# Mutating a nanobody against an AcrIIA9 family Cas9 inhibitor

This site on a Lachnospiraceae protein of the AcrIIA9 family of Cas9 inhibitors mixes acidic side chains with nonpolar patches, spread over helices and loops. A binder has to cover the greasy surface without burying carboxylates or backbone groups that lack a partner.

Target sequence: MFDLFGEMTAEEINKTAEGLKNEGDTENVYALAKENGISKEFVEMYLQGDIPALCDAMTAAVGKLDVEMGEKDVKAYSRKIPAEPIVEYLKQKAMEDEAVAVKIREKGKSLAGCLKHVESEARKKVSREKPYLADAVVYRMARDYYMKEAVK

Starting nanobody: QVQLVESGGGLVQAGDSLRLSCAASGRTFSKYLMGWFRQALGKEREFVAVISRSGRSTYYTDSVKGRFTISRDNAKNTVYLQMNSLKPEDTAVYYCARARGYGGTSFDDELFYYYWGQGTQVTVSS

Predicted complex (target, then binder):
């Protein structure tokens, strides 16, 4: 999905934006922002010097989740596990806790991977006698996906 | 700790004007984007307008463009909403809000705003 600039942390987005701005390459500042879920209005403020950076960790995390909501794999998975409530939860947690925001932007983490993790964990806990999980349990599974250390 | 206090609401007739004020406490007012939201009875709170730190950039929801003007006075720690040509559908509680910082997906997502006033009622009769 991140075809033009690759997967980026908030720091990498801002450093790239600074370099492009210093070169006068405003077209690619807009392209960078679009790929990372940052609105053109914030690009305009940034280019005018009205804000000192394009994003921070928290808003960059929200932007990533928004872009990923449009991915084919995420849309296909939404029939099994509703993505929208999970994404709403993750956005809220990212805006409350920078550590969560940083993990949402961690390279190798994805919303599609999160939904696959939640489905897998949910299958371990669901039975004929207890065919449902509380929303809070599902949300904790989603958060745990991001907060766990990357496997290499 | 930031407190936001709105004032200037009231009962007016369609076509009238009102000016809302939002007084902000705290020492960093000029470093933040400021916005106005409104909530009509039985509806979700909706975005109205936002103003950049310097006041150079302003953005509005479509239904108020050309009628409402957001402005700020950083020396007085105050943001304003001038509402002209008021319509009954502008009836709502109006909230002042301070943005969390830098960019995001849109201006109209409440997730972007973390300090809110208690609101001021605007009622526009036909």
């Amino acid at each position: 999905m991140f075809d033009l600039f690759g997967e980026m942390t908030a720091e990498e987005i801002n450093k790239t934006a600074e370099g492009l701005k210093n070169e006068g390459d405003t077209e690619n500042v807009y392209a960078l922002a679009k790929e990372n879920g940052i609105s053109k209005e914030f690009v305009e403020m940034y280019l005018q010097g009205d804000i000192p950076a394009l994003c921070d960790a928290m808003t960059a995390a929200v932007g990533k989740l928004d872009v990923e909501m449009g991915e084919k794999d995420v849309k296909a998975y939404s029939r099994k596990i509703p993505a929208e409530p999970i994404v709403e939860y993750l956005k809220q947690k990212a805006m409350e806790d920078e550590a969560v925001a940083v993990k949402i932007r961690e390279k190798g983490k994805s919303l599609a991977g999160c939904l696959k993790h939640v489905e897998s964990e949910a299958r371990k806990k669901v039975s004929r006698e207890k065919p449902y999980l509380a929303d809070a349990v599902v949300y904790r599974m989603a958060r745990d996906y991001y907060m766990k250390e990357a496997v290499k | 700790q930031v407190q936001l206090v709105e004032s200037g609401g009231g009962l007016v007739q369609a076509g009238d004007s009102l000016r809302l004020s939002c007084a902000a406490s705290g020492r960093t007012f000029s470093k933040y984007l400021m916005g106005w939201f409104r909530q009509a009875l039985g509806k979700e709170r909706e975005f109205v307008a936002v103003i950049s730190r310097s006041g150079r950039s302003t953005y509005y929801t479509d239904s108020v463009k050309g009628r409402f003007t957001i402005s700020r006075d950083n020396a007085k720690n105050t943001v304003y909403l001038q509402m002209n040509s008021l319509k009954p559908e502008d009836t709502a509680v109006y909230y002042c809000a301070r943005a969390r910082g830098y960019g995001g997906t849109s201006f109209d997502d409440e997730l972007f705003y973390y300090y809110w006033g208690q609101g001021t009622q605007v009622t526009v009769s036909s």

All complexes here were modeled, and the binding outcomes are predictions drawn from them, not measurements. Numbering runs sequentially along each chain, following no antibody scheme. Each step mutated the incumbent, the best nanobody so far.

## Step 1: R53Y

The binder's R53, in CDR2, hydrogen-bonded to the backbone of target D50. Tyrosine is expected to make little difference, so the starting design remained the incumbent. Y53 found no lasting contact, but binder R56 gained a salt bridge to D50, perhaps compensating.

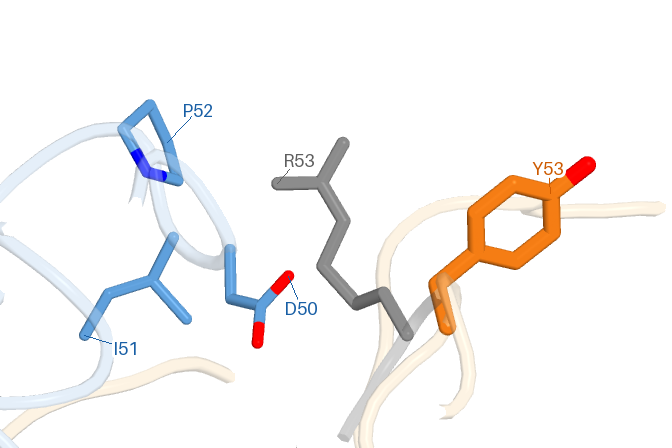
R53Y near target D50, I51 and P52, with the old side chain gray, the new one orange and target residues blue. Here and below, any dashes link polar atoms that lie close in one sampled model; the text follows the consensus of the predictions, so the two can differ.

## Step 2: G103K/S106P

In CDR3, G103 grazed target F42, L54, C55 and T59, while S106 brushed F42. The pair is expected to hurt greatly and was dropped. The variant could not be placed reliably, leaving no contacts to interpret. Lysine's bulk or proline's rigidity might have disturbed the loop.

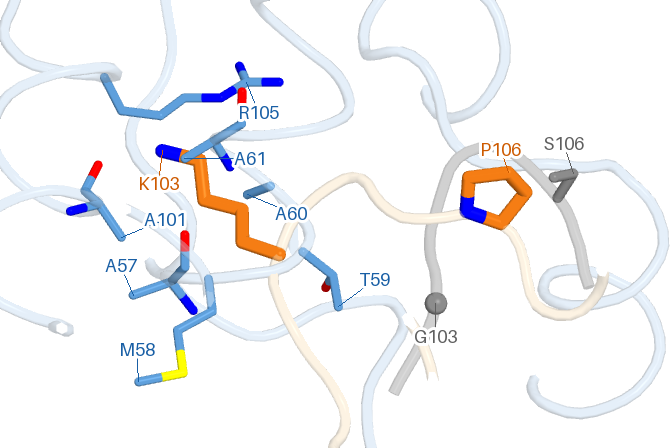
G103K/S106P laid onto the earlier design's pose, with target residues including M58, T59 and A60.

## Step 3: G103S

The same lightly touching glycine became serine. This mutation is expected to hurt badly, and the incumbent stayed. No dependable binding pose emerged. Since serine is small, the position may need glycine's backbone freedom or have no room for a side chain.

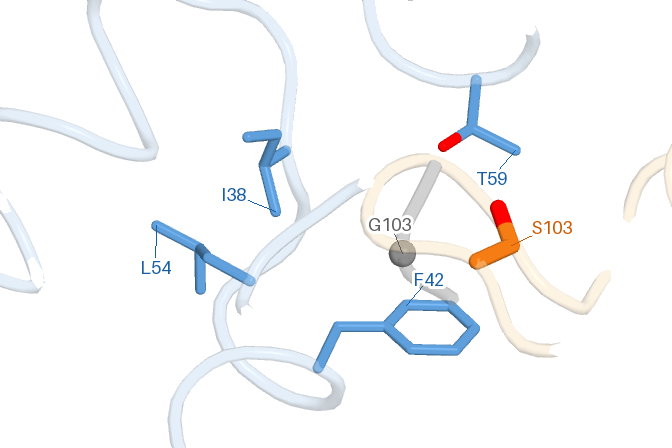
G103S with target I38, F42, L54 and T59.

## Step 4: Y102L/T105Q

Binder Y102 rested against target P52 and A53, while binder T105 skimmed target G37, S39, V62, G63 and D66. Together the mutations are expected to hurt severely, and neither was kept. The modeled arrangement was uncertain, so contacts could not assign the loss to either.

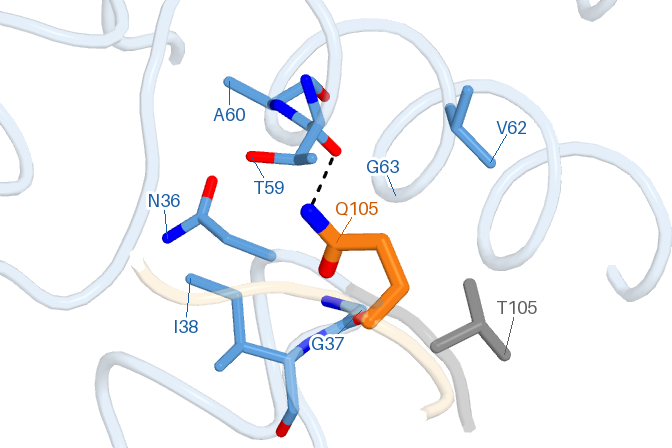
T105Q with target residues including G37, V62 and G63.

## Step 5: R53M/F107V

R53 bonded to the backbone of target D50, and F107 in CDR3 lay against target E41 and F42. This pair is expected to help, and it became the incumbent.

M53 settled on target I51 and P52, while V107 kept phenylalanine's partners. Binder Y102 gained contact with target F42 and a backbone hydrogen bond to target D56. Binder R56 formed a salt bridge with D50, although binder S52 lost its hydrogen bond there. Methionine plausibly suited the nonpolar patch, and the smaller valine may have let CDR3 settle, but their contributions were not separated.

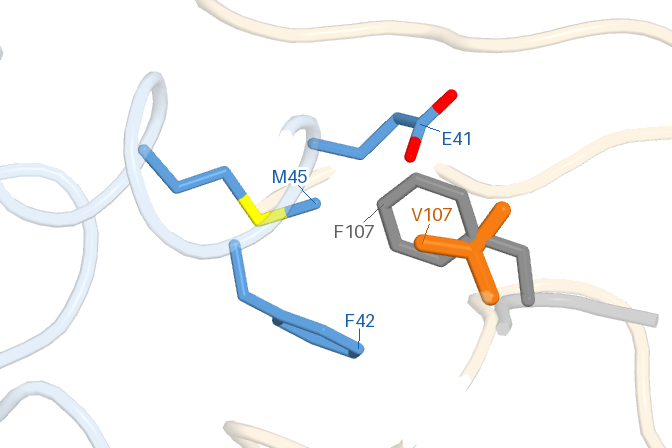
F107V with target E41, F42 and M45.

## Step 6: R56A/T105L

In the new incumbent, R56 paired with target D50, and T105 hydrogen-bonded to target D66 and the backbone of target G37. Replacing both is expected to hurt, so both stayed. A56 scarcely reached D50. L105 touched G37 and D66 but bonded only through its backbone, to G37. Losing polar contacts at either position could explain the cost.

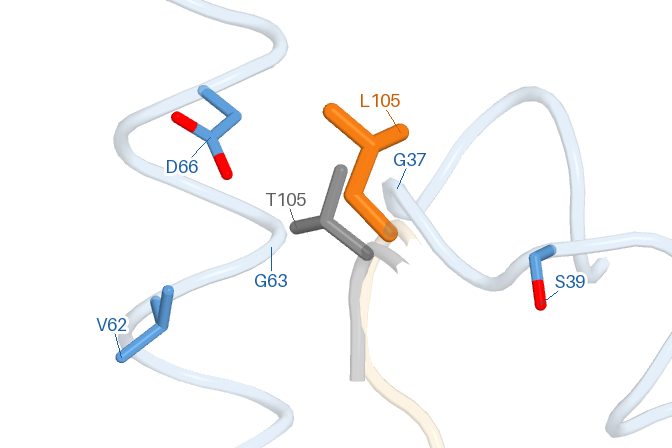
T105L with target G37, S39, V62, G63 and D66.

## Step 7: Y102Q

Y102 now nestled among target F42, I51, P52, A53 and C55, its backbone bonding to target D56 and T59. Glutamine is expected to hurt greatly and was rejected. Q102 made only glancing contacts, and binder T105 lost its bonds to target G37 and D66. New polar contacts from binder R100 and G103 apparently could not replace a broad ring on a nonpolar surface.

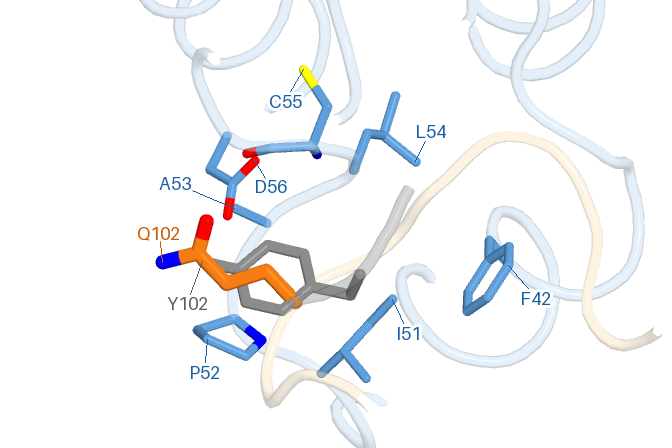
Y102Q with target residues including F42, I51, P52, A53 and C55.

## Step 8: R56Y/G101Y

R56 held its salt bridge to target D50, while G101 in CDR3 just reached target D56. The two tyrosines are expected to hurt substantially, leaving the incumbent in place. Y56 only brushed D50, Y101 found no stable partner, and binder Y102 lost its backbone bond to D56. Bulk at 101 may have distorted CDR3, though the lost charge at 56 could also have mattered.

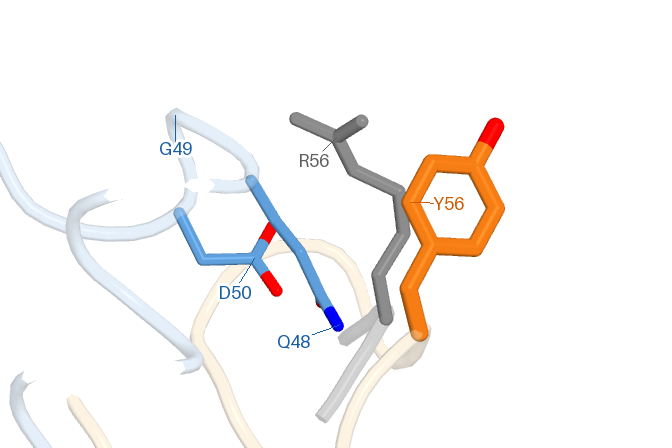
R56Y with target Q48, G49 and D50.

## Step 9: R100G

R100 in CDR3 leaned on target M58 and M95 and bonded to the M95 backbone. Removing its side chain is expected neither to help nor to hurt, and the incumbent was retained. G100 merely grazed target D56. Arginine's contacts may have been worth little more than the cost of immobilizing such a flexible side chain.

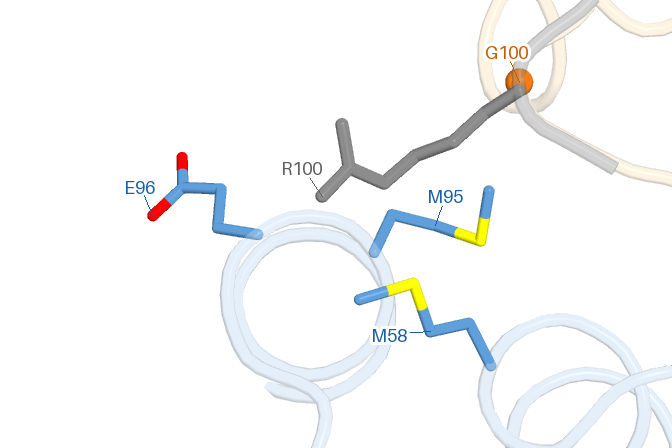
R100G with target M58, M95 and E96.

## Step 10: Y102M

Methionine replaced the tyrosine that spanned target F42, I51, P52, A53 and C55. It is expected to hurt and was not adopted. M102 contacted target A53, C55 and D56 but gave up the rest, and binder T105 again lost its hydrogen bonds. The penalty was smaller than glutamine's, suggesting that a nonpolar chain did part of the ring's job.

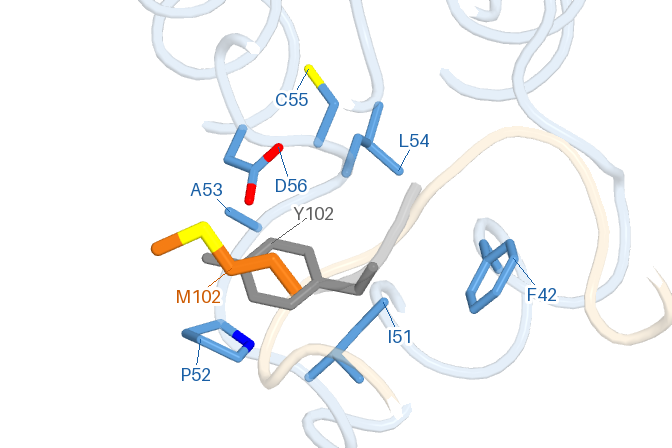
Y102M with target residues including F42, P52, A53, C55 and D56.

## Step 11: T105V

T105, bonded to target D66 and the G37 backbone, became valine, which has a methyl in place of the hydroxyl. The swap is expected to hurt, so threonine stayed. V105 still touched D66 and made a backbone bond with G37, but the side-chain bonds vanished, as did binder Y102's bond to target D56. With shape nearly preserved, the missing hydroxyl was the likely cause.

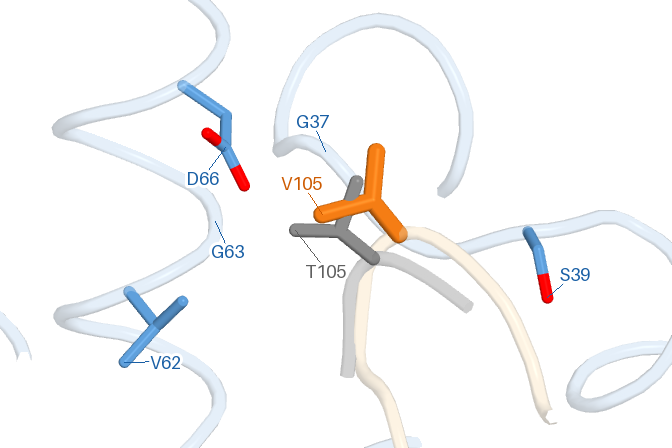
T105V with target G37, S39, V62, G63 and D66.

## Step 12: S52V/R56G

Both CDR2 residues lay against target D50, R56 also through its salt bridge. Mutating them together is expected to hurt, and the variant was set aside. V52 touched target M45 and D50, G56 hardly reached D50, and binder M53 slipped off target P52. Crowding by valine or removal of arginine might have been responsible.

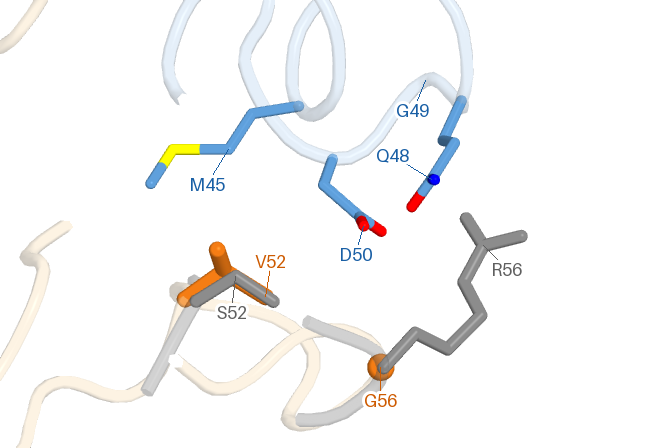
S52V/R56G with target M45, Q48, G49 and D50.

## Step 13: S106I/V107F

S106 lightly touched target S39 and F42, and V107 sat against target E41 and F42. Adding isoleucine while restoring phenylalanine is expected to hurt sharply, so the incumbent stood. I106 brushed F42, F107 kept valine's partners, and binder F112 lost contact with target M95. These modest changes did not readily explain so large an effect, though adjacent bulky residues may have strained the loop.

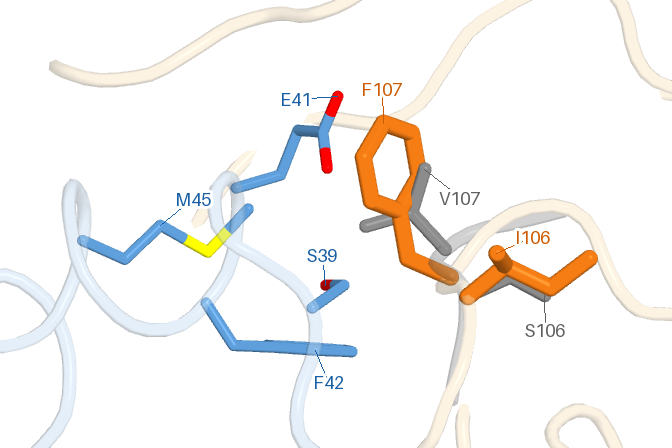
S106I/V107F with target S39, E41, F42 and M45.

## Step 14: S52G

S52, which pressed against target D50, lost its side chain. This is expected to help, and the variant became the incumbent. G52 itself scarcely touched D50, but the backbones of binder M53 and S54 gained hydrogen bonds to it. Glycine probably let CDR2 fit more closely around the aspartate. Binder R56 lost its salt bridge, so the predicted gain did not require that ion pair.

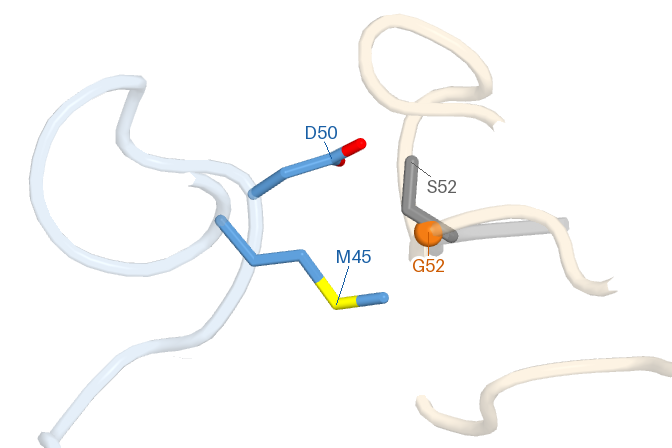
S52G with target M45 and D50.

## Step 15: Y59M

Y59 in CDR2 lay across target E41, E44 and M45, hydrogen-bonding to E44 and the E41 backbone. Methionine is expected to hurt here and was discarded. M59 still touched E41 and M45 but made neither bond. This acidic helix seemed to favor a side chain offering both a packing surface and a hydroxyl.

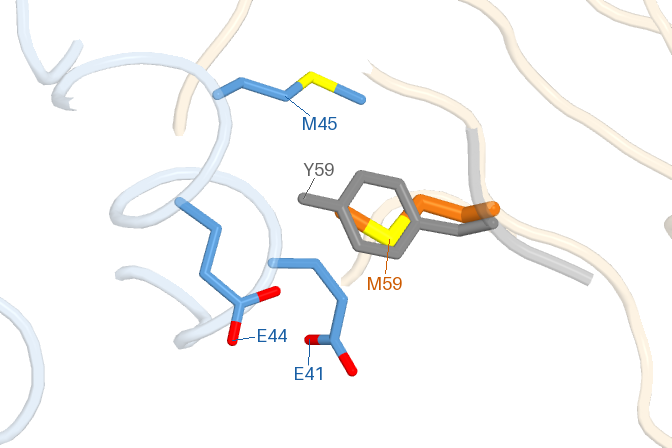
Y59M with target E41, E44 and M45.

## Step 16: M53Y

M53 covered target I51 and P52 while its backbone bonded to target D50. With tyrosine, binding is expected to stay about the same, so methionine remained. Y53 preserved those contacts and also leaned on D50. The backbone bonds evidently did not depend on methionine.

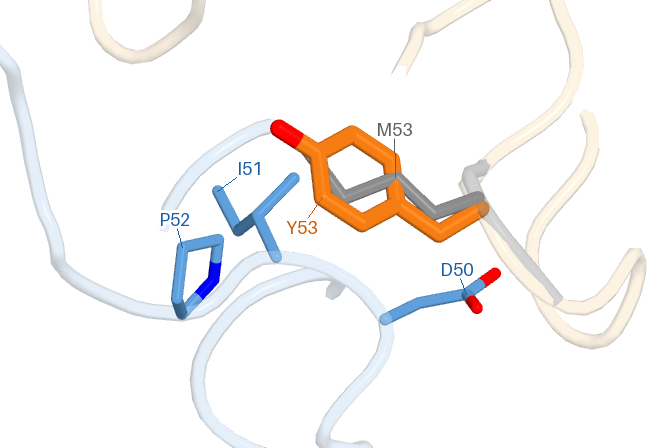
M53Y with target D50, I51 and P52.

## Step 17: M53H

Histidine replaced the same methionine over target I51 and P52. No appreciable change is expected, and the incumbent was kept. H53 retained the backbone bonds to target D50 and touched D50 and I51, though not P52. The position appeared tolerant of different side chains.

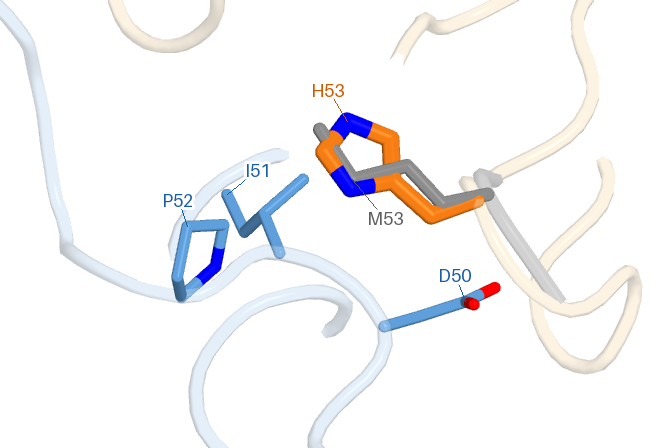
M53H with target D50, I51 and P52.

## The final design: S52G/R53M/F107V

The best design carried R53M/F107V from step 5 and S52G from step 14. Together they are expected to help greatly relative to the starting nanobody, and the interface was modeled with confidence.

Final sequence: QVQLVESGGGLVQAGDSLRLSCAASGRTFSKYLMGWFRQALGKEREFVAVIGMSGRSTYYTDSVKGRFTISRDNAKNTVYLQMNSLKPEDTAVYYCARARGYGGTSVDDELFYYYWGQGTQVTVSS

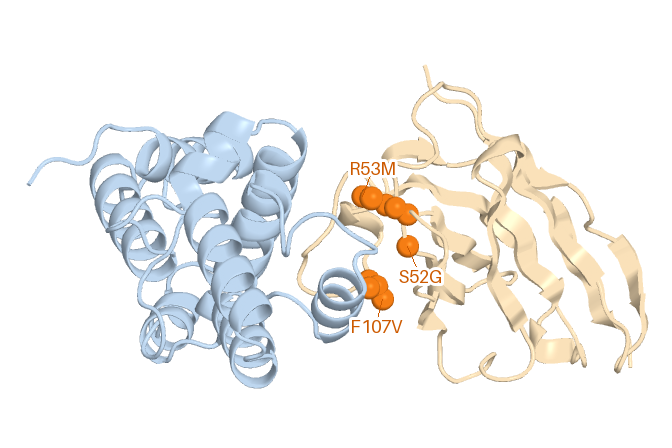
The whole final complex, with the target pale blue, the binder pale orange and the side chains that differ from the start as orange spheres.

## What this target wants from a binder

In CDR3, the predictions favored tyrosine at 102 against the target's nonpolar patch of F42, I51, P52, A53 and C55. They also favored glycine at 103 and threonine at 105, whose hydroxyl could reach target G37 and D66. Valine at 107 was favored alongside methionine at 53, without separate evidence for either. Binder L33, L111 and F112 supplied further packing but went untested.

In CDR2, the predictions favored glycine at 52, with the neighboring backbone bonded to target D50, and tyrosine at 59 against target E41, E44 and M45. Position 53 accepted methionine, tyrosine or histidine, and CDR3 position 100 tolerated losing its side chain.

The predictions argued against removing the ring at 102, removing the hydroxyl at 105, replacing tyrosine at 59 with methionine, or adding even a small side chain at 103. Replacing binder R56 or enlarging positions 101 and 106 also warrants caution, although those changes were tested only in pairs.